# Designing a minibinder for an ATP-cone protein

The target is an ATP-cone domain-containing protein from Oceanirhabdus.

Target sequence: MKVLKRNGSVQDFSIDKVKTSIRNAAEDTHKPITDGDVEILSRGIERRLESLMREEITSNDIFENTLLVLMKYRFYNLAKEYREGAMDR

Starting minibinder: SERELTEEQAEVLNKLLDLADYLESKFPDEVDESLLDKIYIYAFDIKFGGEGMSDEEIVKKAKEIIKEAEKFIEEKENQ

The predicted pose of the binder on its target:
């Protein structure tokens, strides 16, 4: 599965990048997040992205599905920080 | 920054989240994923504010989503 960036470049999808994004947002909440939580969230995000049945996804697809999974598992403050971090970029 | 919700916003937010829980528990294989996505998107926007929409517009849209979810549930429970 490939990721189409805003600048038109294409990169391989990396679950490790998703995990990094979650951990970075969690640092902004000032609350610890467990490795188990990161694994559950990242697997949920990966499953949602795979369910799109597309060879190429966008950075916005990753952003939206990440936000939805965080809300589903009730990580509300993490979802807030994740959204704010993406908007600053 | 965190914000305080009005009584109406809190009621709508709680209803959205209760509906999402109910749909995923009772109809996990039948509920349209796009309906769940809308529920979570508007719940987020109520709780933290939406980009480009007033809080009144967000609440109005969230109430429309609630009606859509309730219609889905009614249709499934009648058959």
């Amino acid at each position: 599965m490939k990721v189409l960036k805003r600048n038109g470049s294409v990169q391989d999808f990396s679950i490790d990048k998703v995990k990094t994004s979650i951990r970075n947002a969690a640092e902004d909440t000032h609350k610890p997040i467990t490795d188990g939580d990161v694994e559950i969230l990242s697997r949920g995000i990966e499953r949602r992205l795979e369910s799109l049945m597309r060879e190429e996804i966008t950075s916005n697809d990753i952003f939206e599905n990440t936000l939805l999974v965080l809300m589903k598992y009730r990580f509300y403050n993490l979802a807030k920080e994740y959204r704010e971090g993406a908007m600053d970029r | 920054s965190e914000r305080e919700l009005t009584e109406e916003q809190a009621e709508v937010l709680n209803k959205l989240l209760d509906l999402a829980d109910y749909l995923e528990s009772k109809f996990p294989d039948e509920v349209d994923e796009s309906l769940l996505d809308k529920i979570y998107i508007y719940a987020f926007d109520i709780k933290f504010g939406g980009e480009g929409m007033s809080d009144e517009e967000i609440v109005k849209k969230a109430k429309e989503i609630i009606k859509e979810a309730e219609k889905f549930i009614e249709e499934k429970e009648n058959q």

All structures and binding outcomes here are computer predictions, not measurements.

## Helix 2 and its surroundings

What happens when the binder takes Y to V at position 40, A to T at 43 and E to Y at 51? The mutant is predicted to bind worse than the parent, meaning the best design so far, and has no reliable pose. In the parent, Y40 on helix 2 lies against target M71 and K72, a span the shorter V may not cover. A43 and loop residue E51 only graze the target.

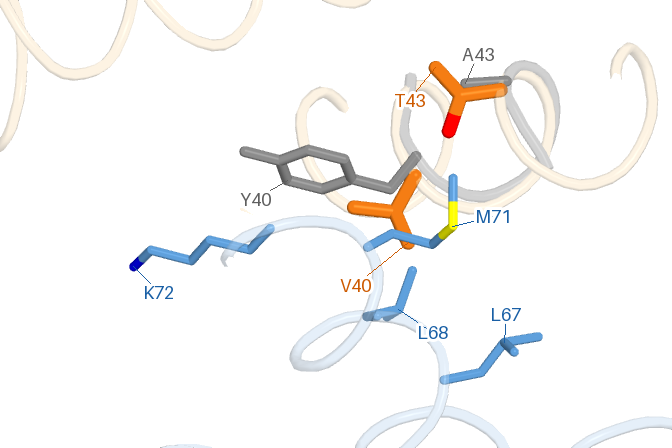
Y to V at 40 and A to T at 43, overlaid on the parent's pose near target L67, L68, M71 and K72, with old side chains gray, new ones orange and target residues blue. These views use one predicted model apiece and draw its polar contacts as dashes; the text follows the consensus of the predictions, so the two can differ.

How about L to Q at position 17, D to S at 18 and D to N at 37? Predicted binding is about unchanged, and the parent stays. On helix 1, Q17 meets target R74 and hydrogen-bonds to Y76, while position 18 makes no lasting contact. Neutral N37 trades a salt bridge to target R48 for a hydrogen bond. Links to target R83 fade, so gains and losses may cancel.

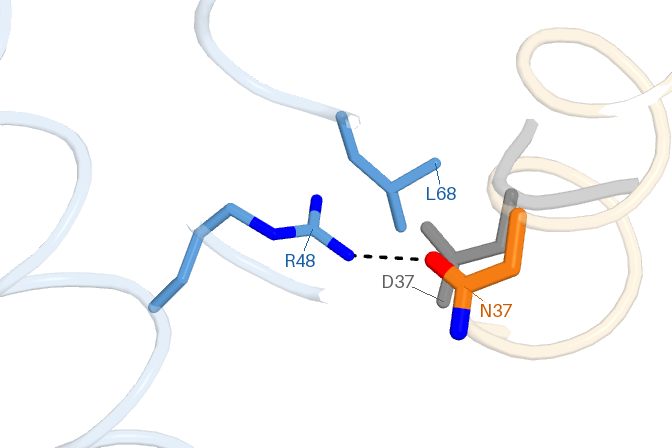
D to N at 37, beside target R48 and L68.

What comes of E to L at position 2, D to F at 45 and E to K at 68? This mutant is expected to be a stronger binder and becomes the parent. L2, near the binder's N-terminus, rests on target N77, which E2 only brushed, and the backbone of binder F48 gains a hydrogen bond to target R83. Neither F45 nor K68 on helix 3 holds a contact, so the gain comes despite losing D45's salt bridge to R83. No single swap can be credited.

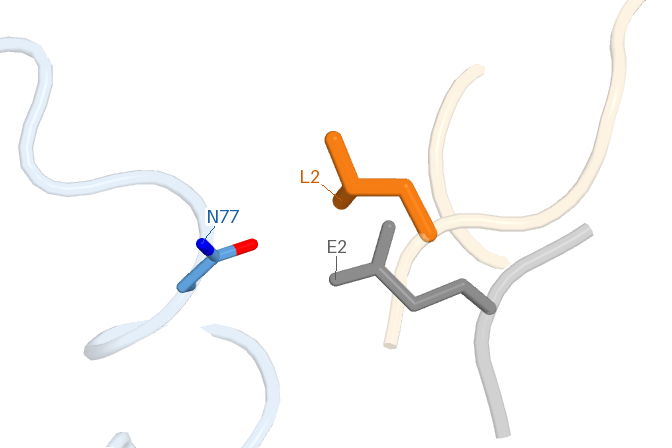
E to L at 2, beside target N77.

Next, what about E to Q at position 33, I to V at 58 and K to A at 76? The mutant is predicted to bind worse. Uncharged Q33 on helix 2 gives up the salt bridge to target R48, and the backbone bonds from binder F48 and G49 to target R83 also go. Binder positions 58 and 76, on helix 3, lie outside the interface, so any effect there is presumably indirect.

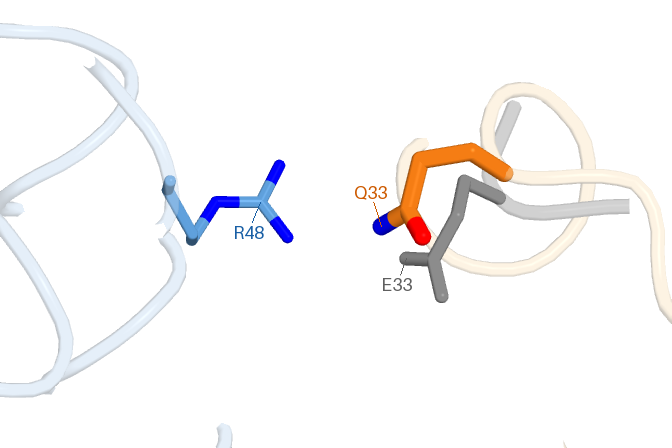
E to Q at 33, beside target R48.

## The end of helix 2 and nearby loops

How does the binder fare with E to V at position 24, I to L at 41 and F to P at 48? It is expected to be a much weaker binder, with no dependable pose. In the parent, E24 pairs with target K72, I41 sits on L68, and F48 covers Y76 and K80. V cannot form a salt bridge, and P removes the ring and may distort the end of helix 2.

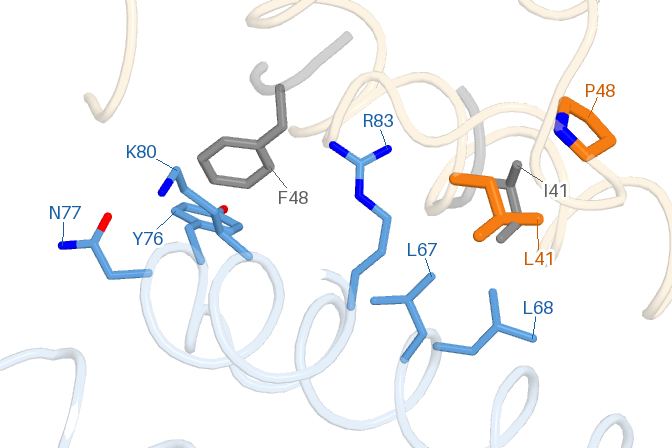
F to P at 48 and I to L at 41, overlaid on the parent's pose near target L68, Y76, K80 and R83.

And with E to K at position 11, F to T at 48 and E to D at 51? Predicted binding is far worse, and the placement is uncertain. Small, polar T is probably a poor substitute for the ring on target Y76 and K80. The parent's E51 rests on target M87, which D may be too short to reach, while E11 has no regular partner.

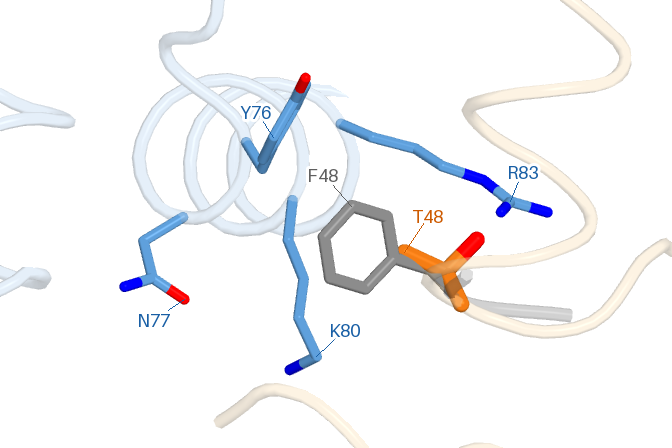
F to T at 48, near target Y76, N77, K80 and R83.

What do L to I at position 23 and D to E at 29 do? The mutant is predicted to bind far worse and finds no convincing pose. Neither L23 in helix 1 nor D29 in the following loop steadily touches the target, so contacts do not explain this. The binder's own fold may be disturbed.

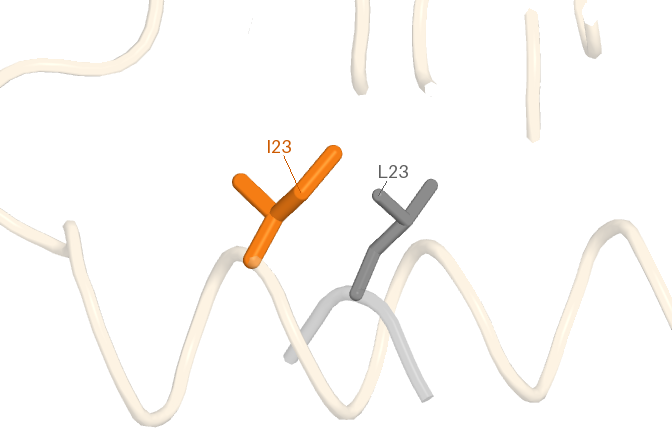
L to I at 23, with no target residue close enough to draw.

What follows from E to M at position 24, F to D at 48 and E to S at 51? A much weaker binder is expected, without a trustworthy pose. M cannot keep the salt bridge to target K72, and S offers M87 little surface. Although target K80 and R83 are positive, a short acid at 48 probably cannot replace the ring's packing.

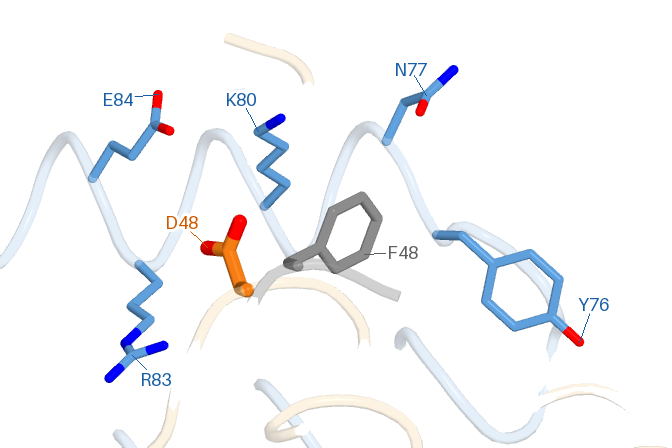
F to D at 48, near target Y76, K80, R83 and E84.

What if D goes to G at position 37, I to A at 41 and E to Q at 51? The mutant is predicted to bind much worse, and its pose is unresolved. The parent's D37 and I41 both rest on target L68, and D37 also pairs with R48. Trimming them plausibly uncovers that patch, and G tends to loosen helices. The role of Q51 cannot be separated out.

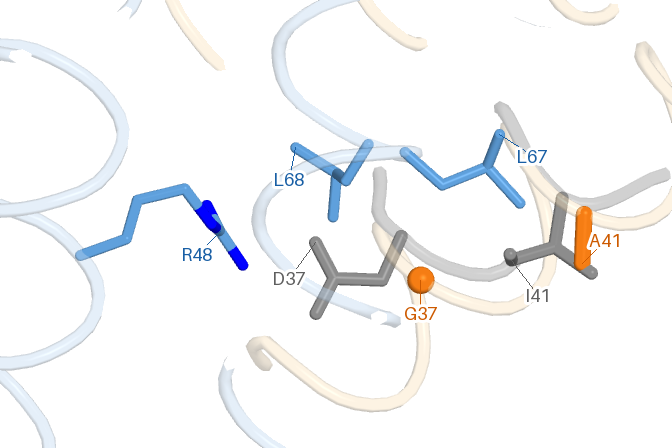
D to G at 37 and I to A at 41, near target R48, L67 and L68.

What is the effect of Y to Q at position 40 with F to V at 48? This is expected to be a far weaker binder, with no credible pose. Helix 2 loses the ring over target M71 and K72 and the ring over Y76 and K80. Neither polar Q nor compact V offers a similar flat face.

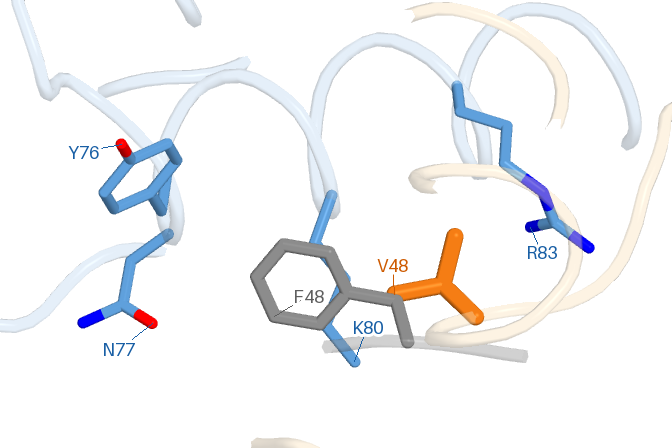
F to V at 48, near target Y76, N77, K80 and R83.

How do L to Y at position 17, F to Y at 48 and E to D at 51 turn out? The mutant is predicted to bind far worse and cannot be placed reliably. Y48 keeps a ring, but its hydroxyl may fit poorly by target Y76 and K80. Alternatively, Y17 may crowd target R74 and Y76, which L17 only skims, or D51 may fall short of M87.

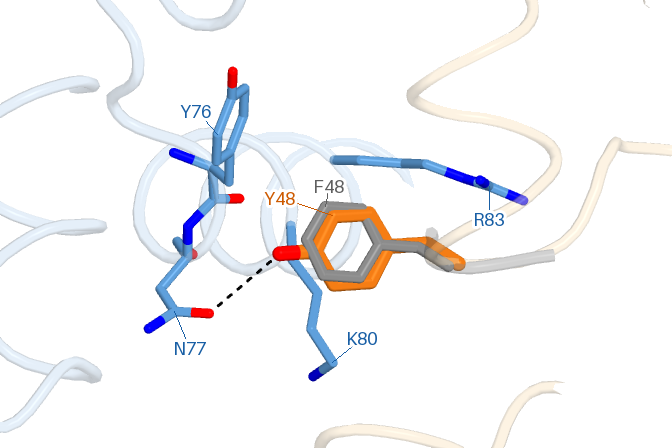
F to Y at 48, near target Y76, N77, K80 and R83.

## Around target M71 and Y76

What about E to Q at position 33 with K to V at 47? A far weaker binder is expected. Q33 again loses the salt bridge to target R48. V47 still touches target Y76, but binder D37 and I41 leave L68, and Y40 leaves M71. Short, branched V suits helices poorly and may shift how helix 2 sits.

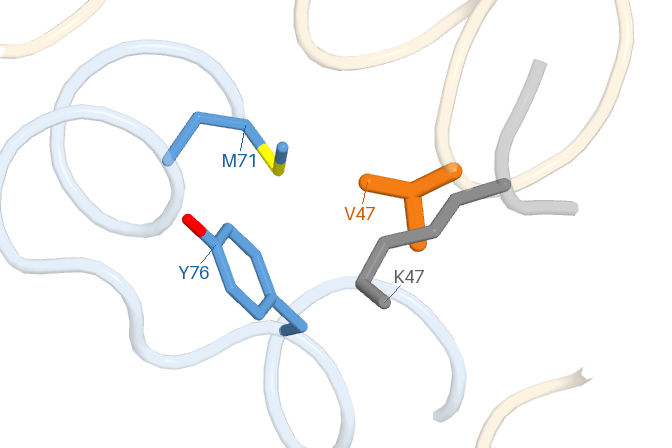
K to V at 47, near target M71 and Y76.

Where do L to F at position 2 and A to Y at 43 lead? The mutant is predicted to bind worse. F2 loses hold of target N77, while Y43 reaches M71 and Y76, where A43 only brushed M71. Added contact need not help, and the ring may be too bulky for this part of helix 2.

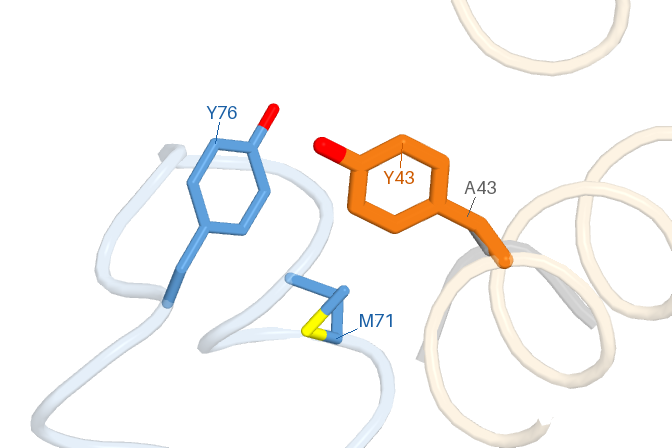
A to Y at 43, beside target M71 and Y76.

What happens with E to P at position 24, D to N at 37 and F to W at 48? Predicted binding is much worse, with no settled pose. P removes the salt bridge to target K72 and may kink helix 1, while W may overfill the space by Y76 and K80. N37 was tolerated in an earlier mutant, making it a less likely cause.

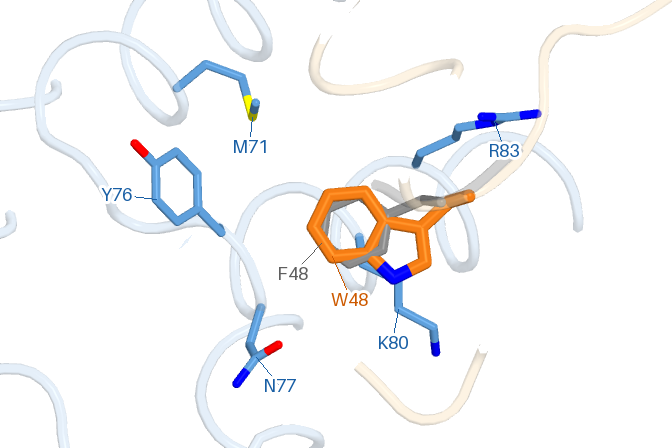
F to W at 48, near target M71, Y76, K80 and R83.

How do L to M at position 2 and K to M at 47 fare? The mutant is expected to be a much stronger binder and becomes the parent. M47 keeps the contact with target Y76 and adds M71. Long and flexible like K but uncharged, it seems suited to this hydrophobic patch. M2 only grazes target N77, which points to position 47 as the likelier source, though neither swap is tested alone.

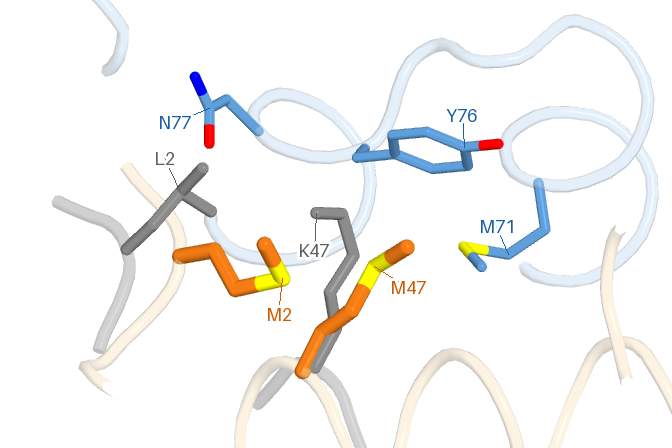
K to M at 47 and L to M at 2, near target M71, Y76 and N77.

## Helix 1 and the face of helix 2

What results from L to Q at position 17 and K to S at 38? The mutant is predicted to bind about as well as the parent, which is kept. Q17 replaces packing on target Y76 with a hydrogen bond, apparently an even trade, since tyrosine offers both a ring and a hydroxyl. Position 38 stays out of contact, and binder E51 slips off target M87.

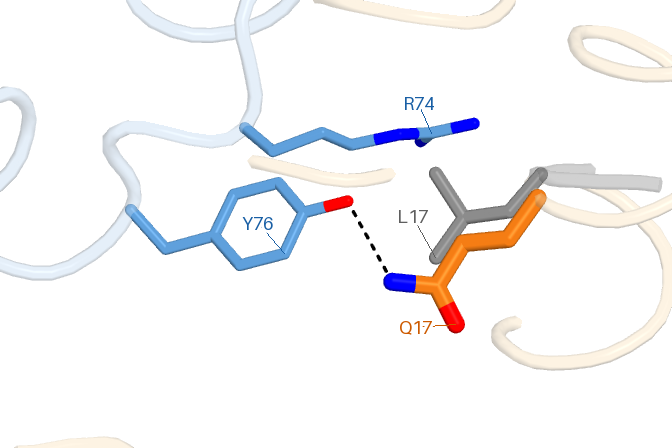
L to Q at 17, near target R74 and Y76.

What about A to W at position 43 and F to V at 44? A much weaker binder is expected, and no firm pose emerges. The parent's F44 nestles among target L67, M71, A79, K80 and R83. V probably leaves that pocket underfilled, while W next door may crowd M71.

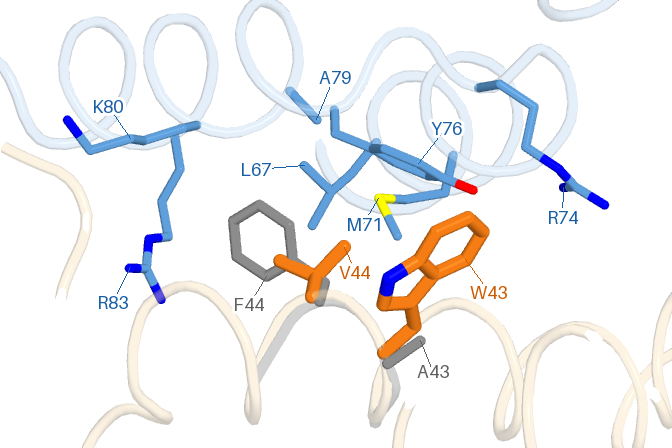
F to V at 44 and A to W at 43, overlaid on the parent's pose near target L67, M71, Y76, A79, K80 and R83.

What do L to I at position 17, D to E at 21 and F to Y at 44 bring? The mutant is predicted to bind far worse. I17 loosens from target Y76, while E21 keeps the salt bridge to R74. Y44 retains the pocket contacts and hydrogen-bonds to target R83, but binder F48 and G49 lose their backbone bonds to that residue, and E51 leaves M87. The hydroxyl may draw R83 away from better partners.

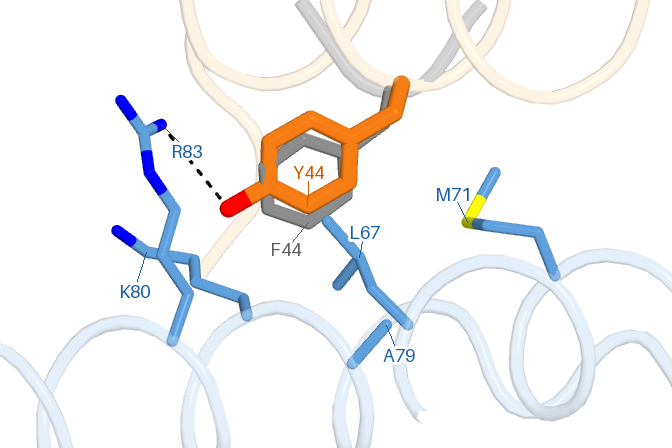
F to Y at 44, among target L67, M71, A79, K80 and R83.

What happens when L to Q at position 17 joins E to Q at 33? Predicted binding is essentially the same, so the parent stays. Q17 hydrogen-bonds to target Y76, Q33 loses the salt bridge to R48, and binder E51 leaves M87. That salt bridge looks dispensable here, so the earlier setbacks involving Q33 may owe more to the accompanying swaps.

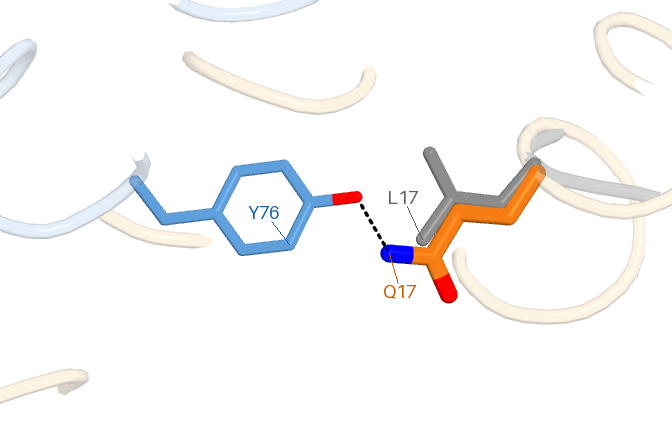
L to Q at 17, beside target Y76.

## The whole interface

The best design is predicted to bind far better than the start, in a well-defined pose. It carries E to M at position 2, D to F at 45, K to M at 47 and E to K at 68.

Final sequence: SMRELTEEQAEVLNKLLDLADYLESKFPDEVDESLLDKIYIYAFFIMFGGEGMSDEEIVKKAKEIIKKAEKFIEEKENQ

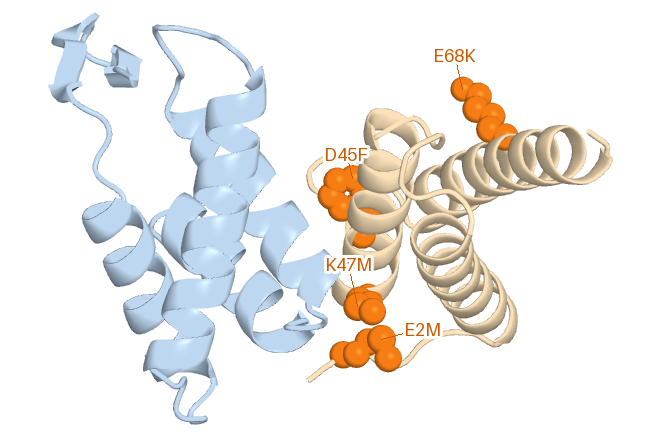
The final complex, with the target pale blue, the binder pale orange and side chains that differ from the start as orange spheres.

The predictions favor a hydrophobic face on binder helix 2: I41 on target L68, Y40 over M71 and K72, F44 in the pocket between L67 and R83, and F48 across Y76 and K80. They also favor a long, flexible, uncharged side chain at 47, reaching target M71 and Y76, and a backbone at 48 and 49 placed to hydrogen-bond with R83.

At the edges, binder D21 pairs with target R74, E33 and D37 pair with R48, and E51 rests on M87. The predictions tolerate Q at 17 and, in some combinations, Q at 33 or N at 37.

They disfavor replacing Y40, F44 or F48, even with another ring at 44 or 48, as well as enlarging A43, shrinking positions 37 and 41 together, or putting P in the helices. Because swaps always come in groups, these preferences are inferences, and even mild swaps away from the interface can greatly weaken predicted binding.